# Side chain by side chain: a minibinder for dynein light chain

The starting design is a 75-residue minibinder that lays its fourth strand along a strand of the target, dynein light chain from Paramecium, with its third strand and its helix making contacts alongside.

Target sequence: MSFDKLQPVIKQIDMSDEMQREVIEVSRQAIDKSSTDQQIASYIKDELRAKYHGTWHCIVGRNFGSYVTHETKHYIYFYIGQLAIMLFKTG

Starting design: GSADITITRKTVEKDGKTYVLEATDDKNKPSANLYAYEKGDTDPENDIAGMVYDKKGPTKDEAFAIFKEFVKSMR

This is the structural model for those sequences.
């Protein structure tokens, strides 16, 4: 089963429903087109910077864990399969 | 070139293992990267996490702190 058919599991979110949907779609595209977690993170960050204002940052990892805090504007932490993705905006 | 790239490494202990958090920073690029891998395992395919951040945002030290907490939160 490919990543593009897996339902995302949202762990924490502070963004609009519309932005949430866009981030999930961009993340699916990144996973499809990229070979490494770093490439996935770079793809997501670049796409969000191109579409939205601000300064974006992205973390991708393959092990699951608890994320317990954030201190930034526009934030999402979610899983697609075994990938954990954290995306947030500053400024 | 390689003279334009700065590499900084820090360690973190997690679940009885030592992990390396490695920042790579090309002065000619607007973004920088962090990688997390078990100490002694430098194969990029075995990295457990990656981060990219815009240099207009957090400083490198701030990025390390954020990435460290993310890595510590992983299972």
């Amino acid at each position: 089963m490919s990543f593009d058919k897996l339902q995302p599991v949202i762990k924490q979110i502070d963004m609009s429903d519309e932005m949430q949907r866009e981030v999930i779609e961009v993340s699916r595209q990144a996973i499809d087109k990229s070979s490494t977690d770093q490439q996935i993170a770079s793809y997501i960050k670049d796409e969000l910077r191109a579409k939205y204002h601000g300064t974006w940052h992205c973390i991708v990892g393959r092990n699951f864990g608890s994320y317990v805090t954030h201190e930034t504007k526009h934030y999402i932490y979610f899983y697609i399969g075994q990938l954990a993705i954290m995306l947030f905006k500053t400024g | 070139g390689s003279a334009d790239i700065t590499i900084t490494r820090k360690t973190v202990e997690k679940d009885g293992k030592t992990y390396v958090l490695e920042a790579t920073d090309d002065k000619n690029k607007p973004s920088a990267n962090l990688y997390a891998y078990e100490k002694g395992d430098t194969d990029p395919e075995n990295d457990i996490a990656g981060m990219v951040y815009d240099k207009k945002g957090p400083t490198k030290d701030e990025a390390f702190a954020i990435f460290k907490e993310f890595v510590k939160s992983m299972r």

Binder residues I48, G50 and V52 form backbone hydrogen bonds with target R62, V60 and C58, while F67 and F70 in the binder's helix rest against target I59. Every structure and outcome here is computed, and binding has not been measured.

Each step mutates the reference, the best design so far.

## 1. I48R and M51K

Binder I48 pairs with the backbone of target R62, and binder M51 contacts target Q38 and I59. What happens if both become positively charged?

The modelled interaction gets weaker. No reliable bound arrangement emerges; charge beside the nonpolar I59 may be costly, but the two mutations cannot be judged separately.

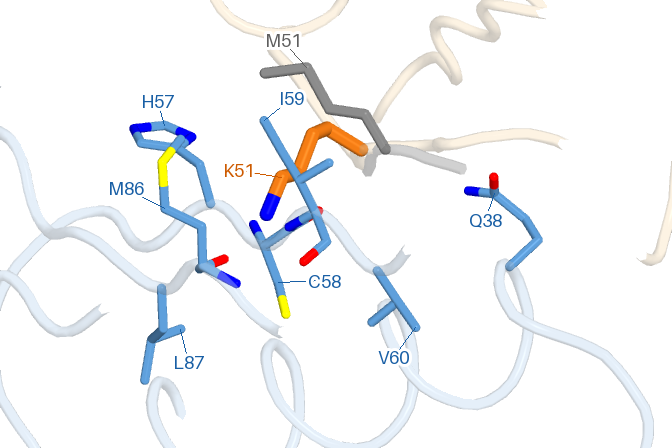
M51K overlaid on the earlier pose near target Q38 and I59, with the old side chain gray, the new one orange and target residues blue. In every panel, a dashed line is a polar contact in that particular model; the text goes by what most predictions agree on, which may be fewer bonds.

## 2. L34E and G50Y

Binder L34 grazes target Q38, and binder G50 pairs with target V60. How do glutamate and tyrosine fare in their places?

The pair underperforms in silico, and its placement is uncertain. A ring may not fit where glycine sat, though L34E could also be responsible.

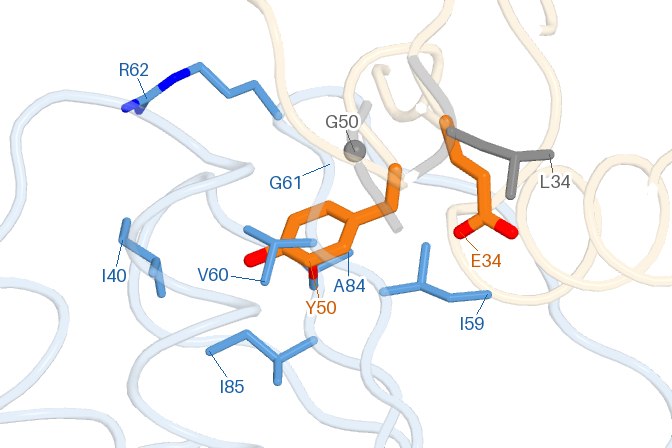
G50Y and L34E overlaid on the earlier pose near target I59, V60 and G61.

## 3. Y53E

Binder Y53 lies against target H57. What does glutamate do here?

It is expected to hurt. The model cannot settle on a complex, perhaps because glutamate lacks the flat ring that covered the histidine.

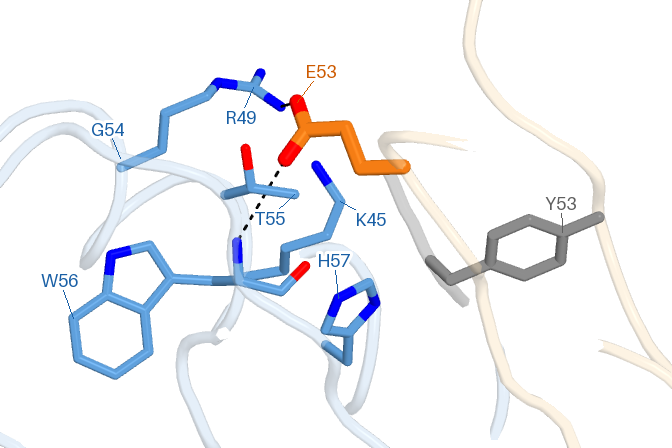
Y53E beside target T55, W56 and H57.

## 4. V52S

Binder V52 touches target A41 and K45 while pairing with C58. What follows from swapping it for serine?

Computed binding goes up sharply, and V52S enters the reference. Serine keeps those contacts and adds target S42. Nearby, binder D54 gains a salt bridge to target K45, and binder S31 a hydrogen bond to target R49. A smaller, polar side chain probably sits more comfortably against the target's helix.

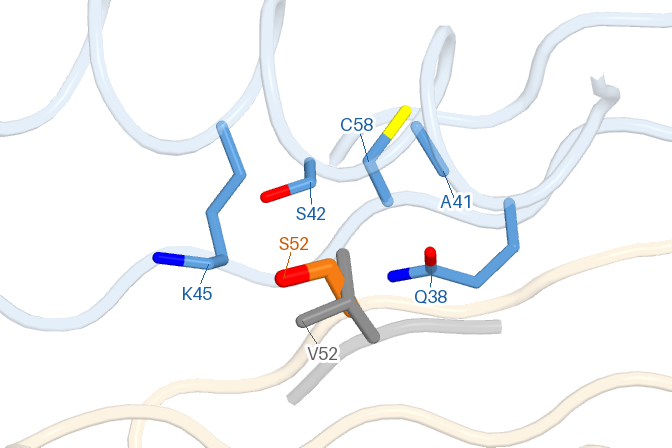
V52S among target A41, S42, K45 and C58.

## 5. D54S

Binder D54 forms salt bridges with target K45 and R49 and contacts T55, W56 and H57. How does a neutral serine compare?

The prediction hardly moves, so aspartate stays. Serine retains only a backbone hydrogen bond to target H57. The salt bridges may contribute little overall, as is common where water competes for the charges.

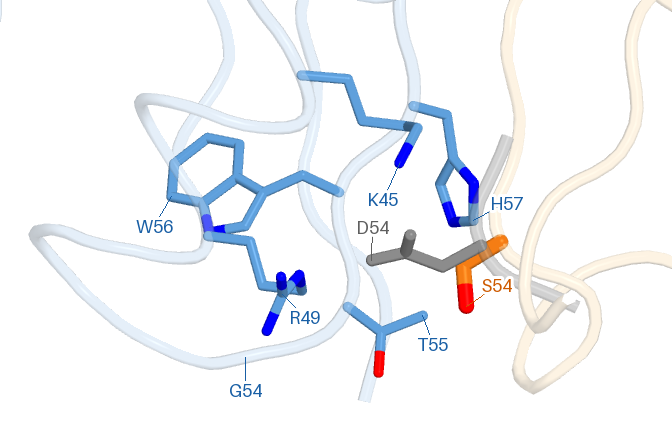
D54S near target K45, R49 and H57.

## 6. S52N

Binder S52 nestles against target A41, S42 and K45. What if it becomes asparagine?

The variant is about as likely to bind, by the model, and serine remains. Asparagine hydrogen-bonds to target S42 and K45, possibly offsetting contacts lost elsewhere with target R49 and W56.

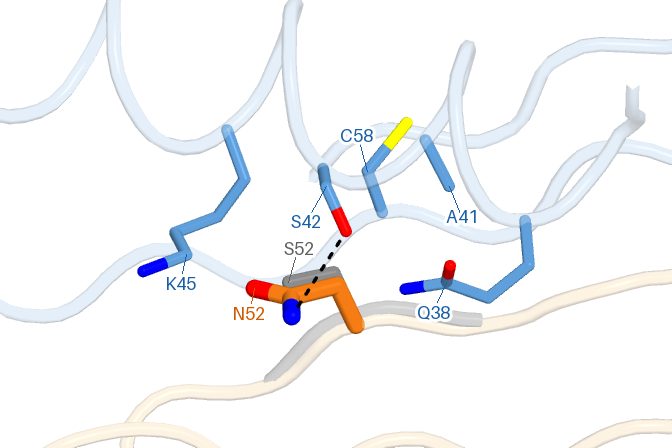
S52N among target A41, S42 and K45.

## 7. S52M

And if binder S52, against the same stretch of target helix, becomes methionine?

The modelled interaction gets much weaker, leaving no dependable pose. A long nonpolar chain probably crowds this site.

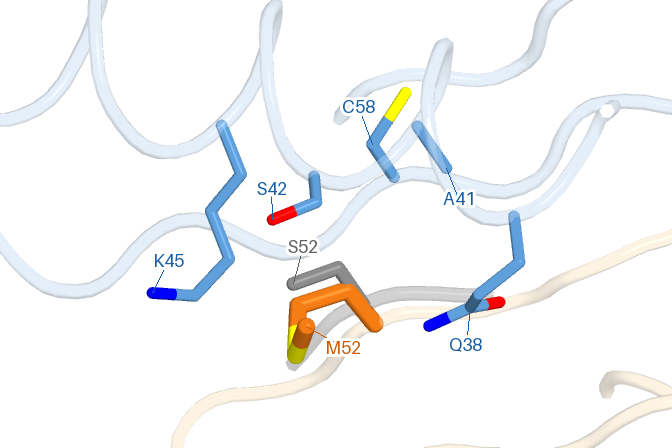
S52M near target A41, S42 and K45.

## 8. P30A

Binder P30, in a loop, only brushes target R49. Does alanine make a difference?

Computed binding holds level, and the reference stands. Alanine brushes R49 too, suggesting a peripheral position, although binder I66 picks up a contact with target F88.

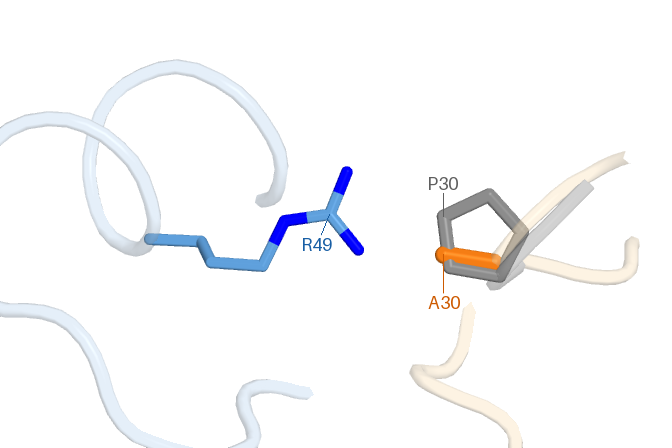
P30A beside target R49.

## 9. D54K

Binder D54 still pairs its charge with target K45 and R49. What does lysine bring?

This mutation is expected to hurt badly, and no convincing complex forms. Since serine is tolerated, the likely trouble is a long, positive side chain among positive neighbours, more than the missing salt bridges.

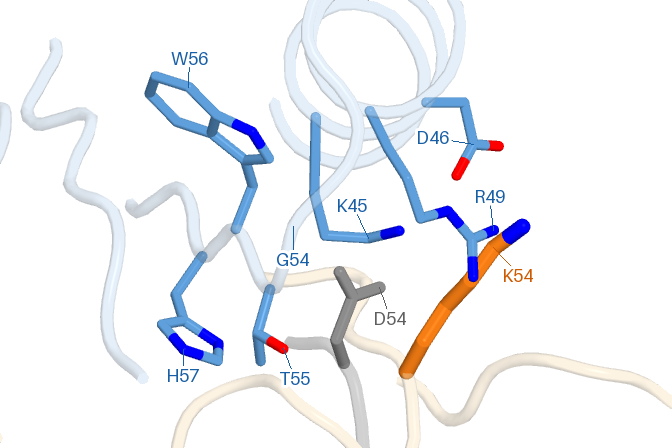
D54K overlaid on the earlier pose near target K45, D46 and R49.

## 10. D47L and S73Q

Binder D47 skims target D37 and R62, while binder S73 touches target S66 and hydrogen-bonds to its backbone. Where do leucine and glutamine take the design?

It performs much the same in silico, and neither mutation is kept. Leucine still skims D37, and glutamine shifts to target Y67, apparently an even trade.

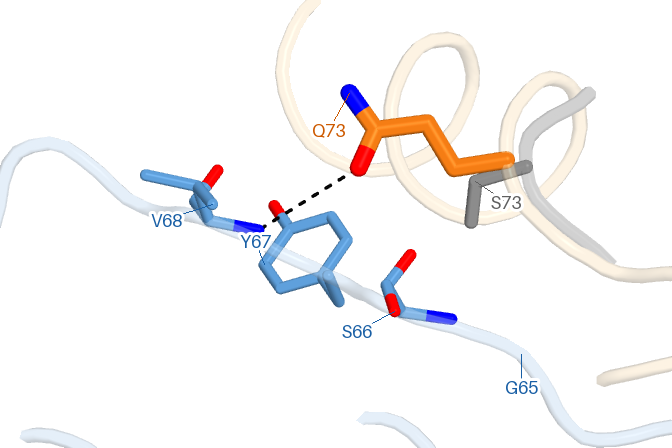
S73Q near target S66 and Y67.

## 11. E45D

Binder E45 makes glancing contact with target S35. What comes of shortening it to aspartate?

Little change is expected, so glutamate stays. Aspartate lightly touches target S35 and T36, probably too lightly to matter.

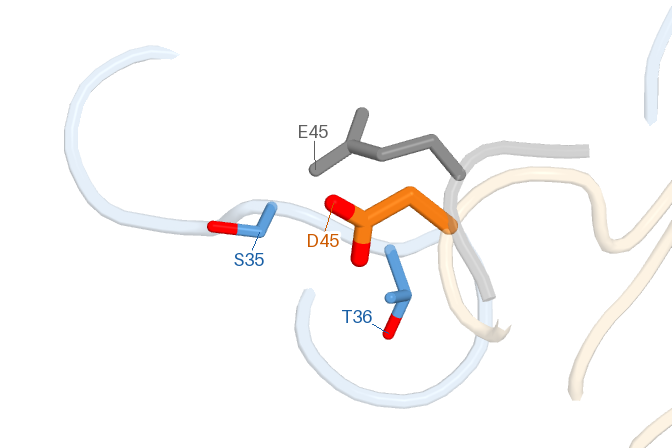
E45D beside target S35 and T36.

## 12. S52W

How does tryptophan fare in place of binder S52, against target A41, S42 and K45?

By the model, the design is far less likely to bind. It has no trustworthy placement, which suggests, as with methionine, that space here is tight.

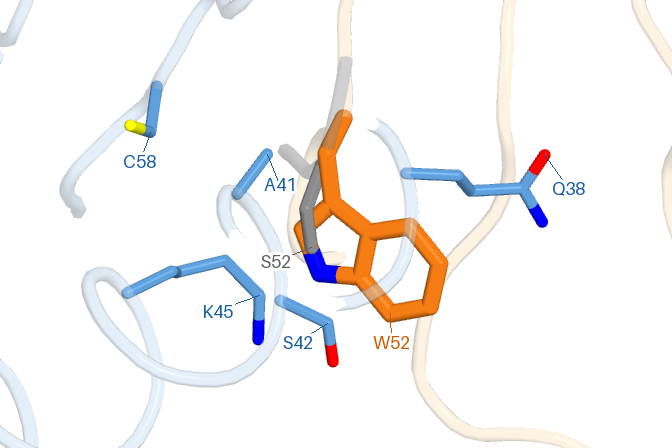
S52W near target Q38, A41, S42 and K45.

## 13. P58L

Binder P58 leans on target H57 from a loop. What changes with leucine?

The modelled interaction gets much stronger, and P58L is carried forward. Leucine reaches both H57 and target F88, binder I66 also meets F88, and the backbone of binder G57 hydrogen-bonds to target T90. Extra nonpolar reach and a less constrained backbone may both contribute.

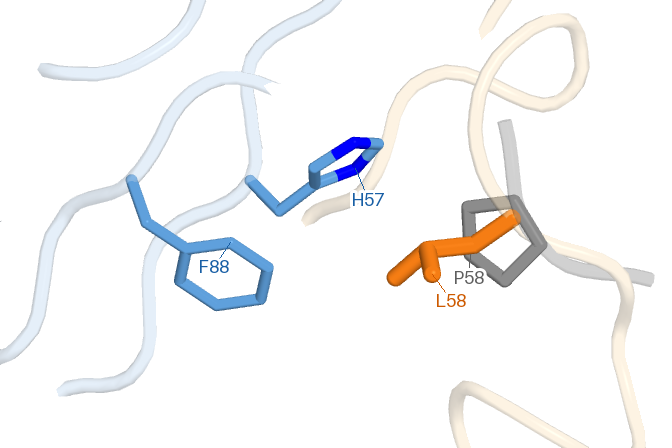
P58L beside target H57 and F88.

## 14. S31L and L58R

Binder S31 hydrogen-bonds to target K45, and binder L58 covers target H57 and F88. What if they become leucine and arginine, respectively?

Computed binding goes down steeply, with no clear docking arrangement. Leucine cannot make serine's hydrogen bond, and arginine brings charge to a largely nonpolar contact; either could explain the drop.

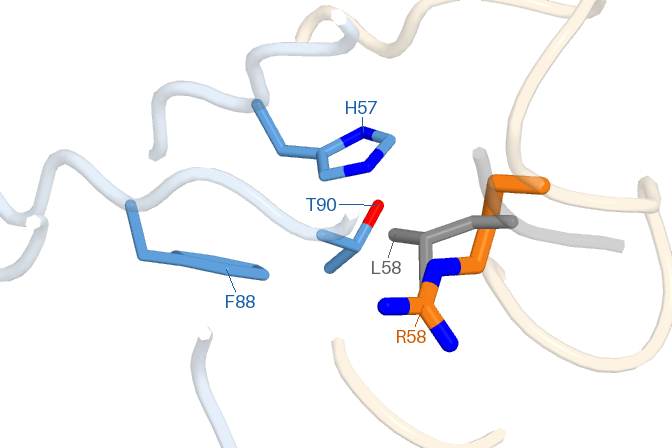
L58R near target H57, F88 and T90.

## 15. F70A

Binder F70 presses against target I59, V60, G61, Y77, A84 and M86. What is the effect of alanine here?

F70A outperforms the reference in silico and replaces it. Alanine touches target F64, and binder I66 now meets target S66 and V68. Binder L58 and I66 lose target F88, and binder I48 loses its backbone bond to target R62. Removing the ring may let the helix settle better against target residues 64 to 68.

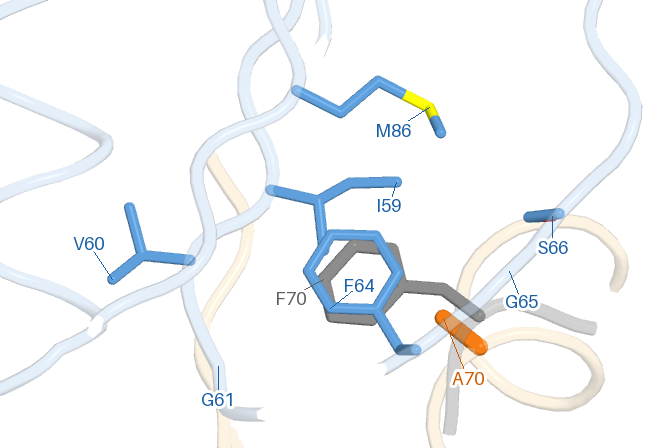
F70A among target I59, G61, F64 and M86.

## 16. Y35R and I66A

Binder Y35 rests on target Q38, while binder I66 touches target V68 and bonds through its backbone to S66. How do arginine and alanine compare?

Together they are expected to help, and both join the reference. Arginine still touches Q38, alanine keeps only the backbone bond, and the backbone of binder A49 gains a hydrogen bond to target D37. These contacts do not clearly explain the gain, and neither mutation can take sole credit.

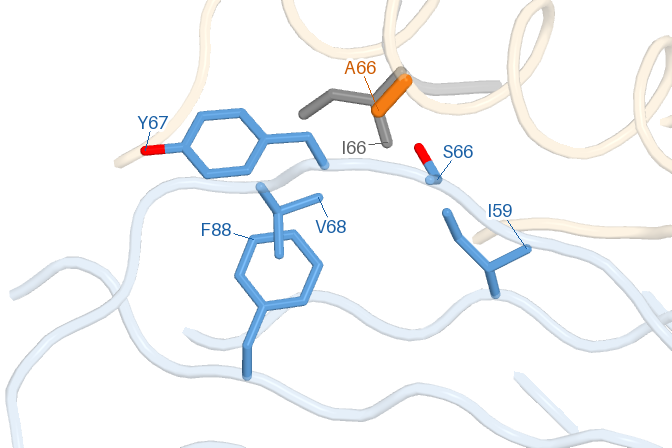
I66A near target S66, V68 and F88.

## 17. E69S

Binder E69 lies against target S66 and hydrogen-bonds to the backbone of Y67. What happens with serine?

The modelled interaction is essentially unchanged, and E69 remains. Serine only grazes target G65 and S66, so glutamate's contacts seem dispensable.

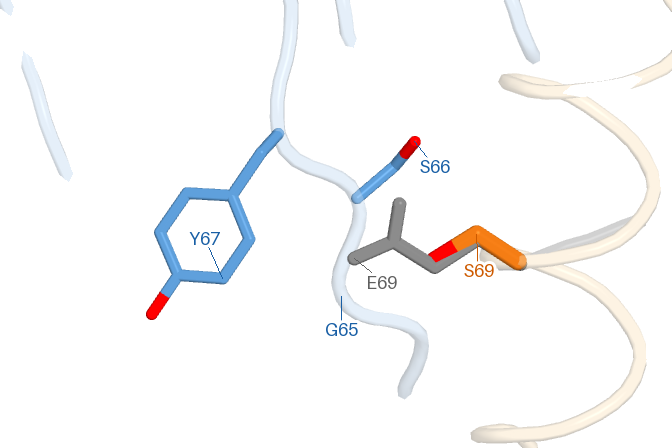
E69S beside target G65, S66 and Y67.

## 18. R75F

Binder R75 makes only faint contact with target R62 and N63. What does phenylalanine do there?

Computed binding goes down, so arginine stays. Phenylalanine finds no lasting partner, and the backbone bonds from binder A49 and A66 to target D37 and S66 disappear. The mutation may shift how the helix sits.

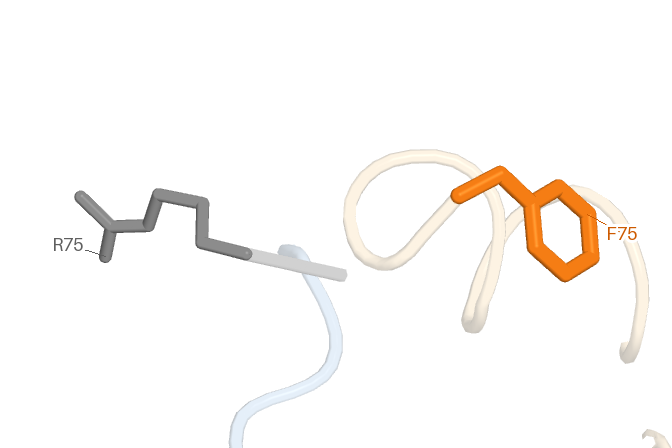
R75F, with the old binder overlaid on the new pose.

## The resulting design

The best design is that of step 16, carrying Y35R, V52S, P58L, I66A and F70A. It far outperforms the start in silico, and its interface is predicted with confidence.

Final sequence: GSADITITRKTVEKDGKTYVLEATDDKNKPSANLRAYEKGDTDPENDIAGMSYDKKGLTKDEAFAAFKEAVKSMR

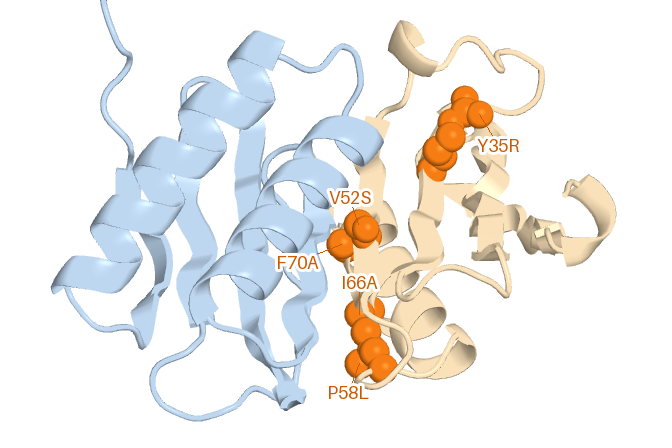
The whole final complex, with the target pale blue, the binder pale orange and side chains that differ from the start as orange spheres.

## What this target wants

The predictions favor a binder strand whose positions 50, 52 and 54 pair with the backbone of target V60, C58 and W56. Binder position 52 does best compact and polar, as serine or asparagine; valine is much poorer, as are methionine and tryptophan. Tyrosine is preferred to glutamate at binder position 53, against target H57. Position 54, facing target K45 and R49, accepts aspartate or serine, while lysine should be avoided.

Beyond the strand, the model favors leucine over proline at binder position 58, beside target H57, and alanine over phenylalanine at 70, despite the ring's broader contacts. Arginine is preferred to phenylalanine at 75, while binder positions 30, 45, 47, 69 and 73 tolerate the mutations tried. The pairs I48R with M51K, L34E with G50Y, and S31L with L58R are predicted to hurt, though the share of each mutation is unknown.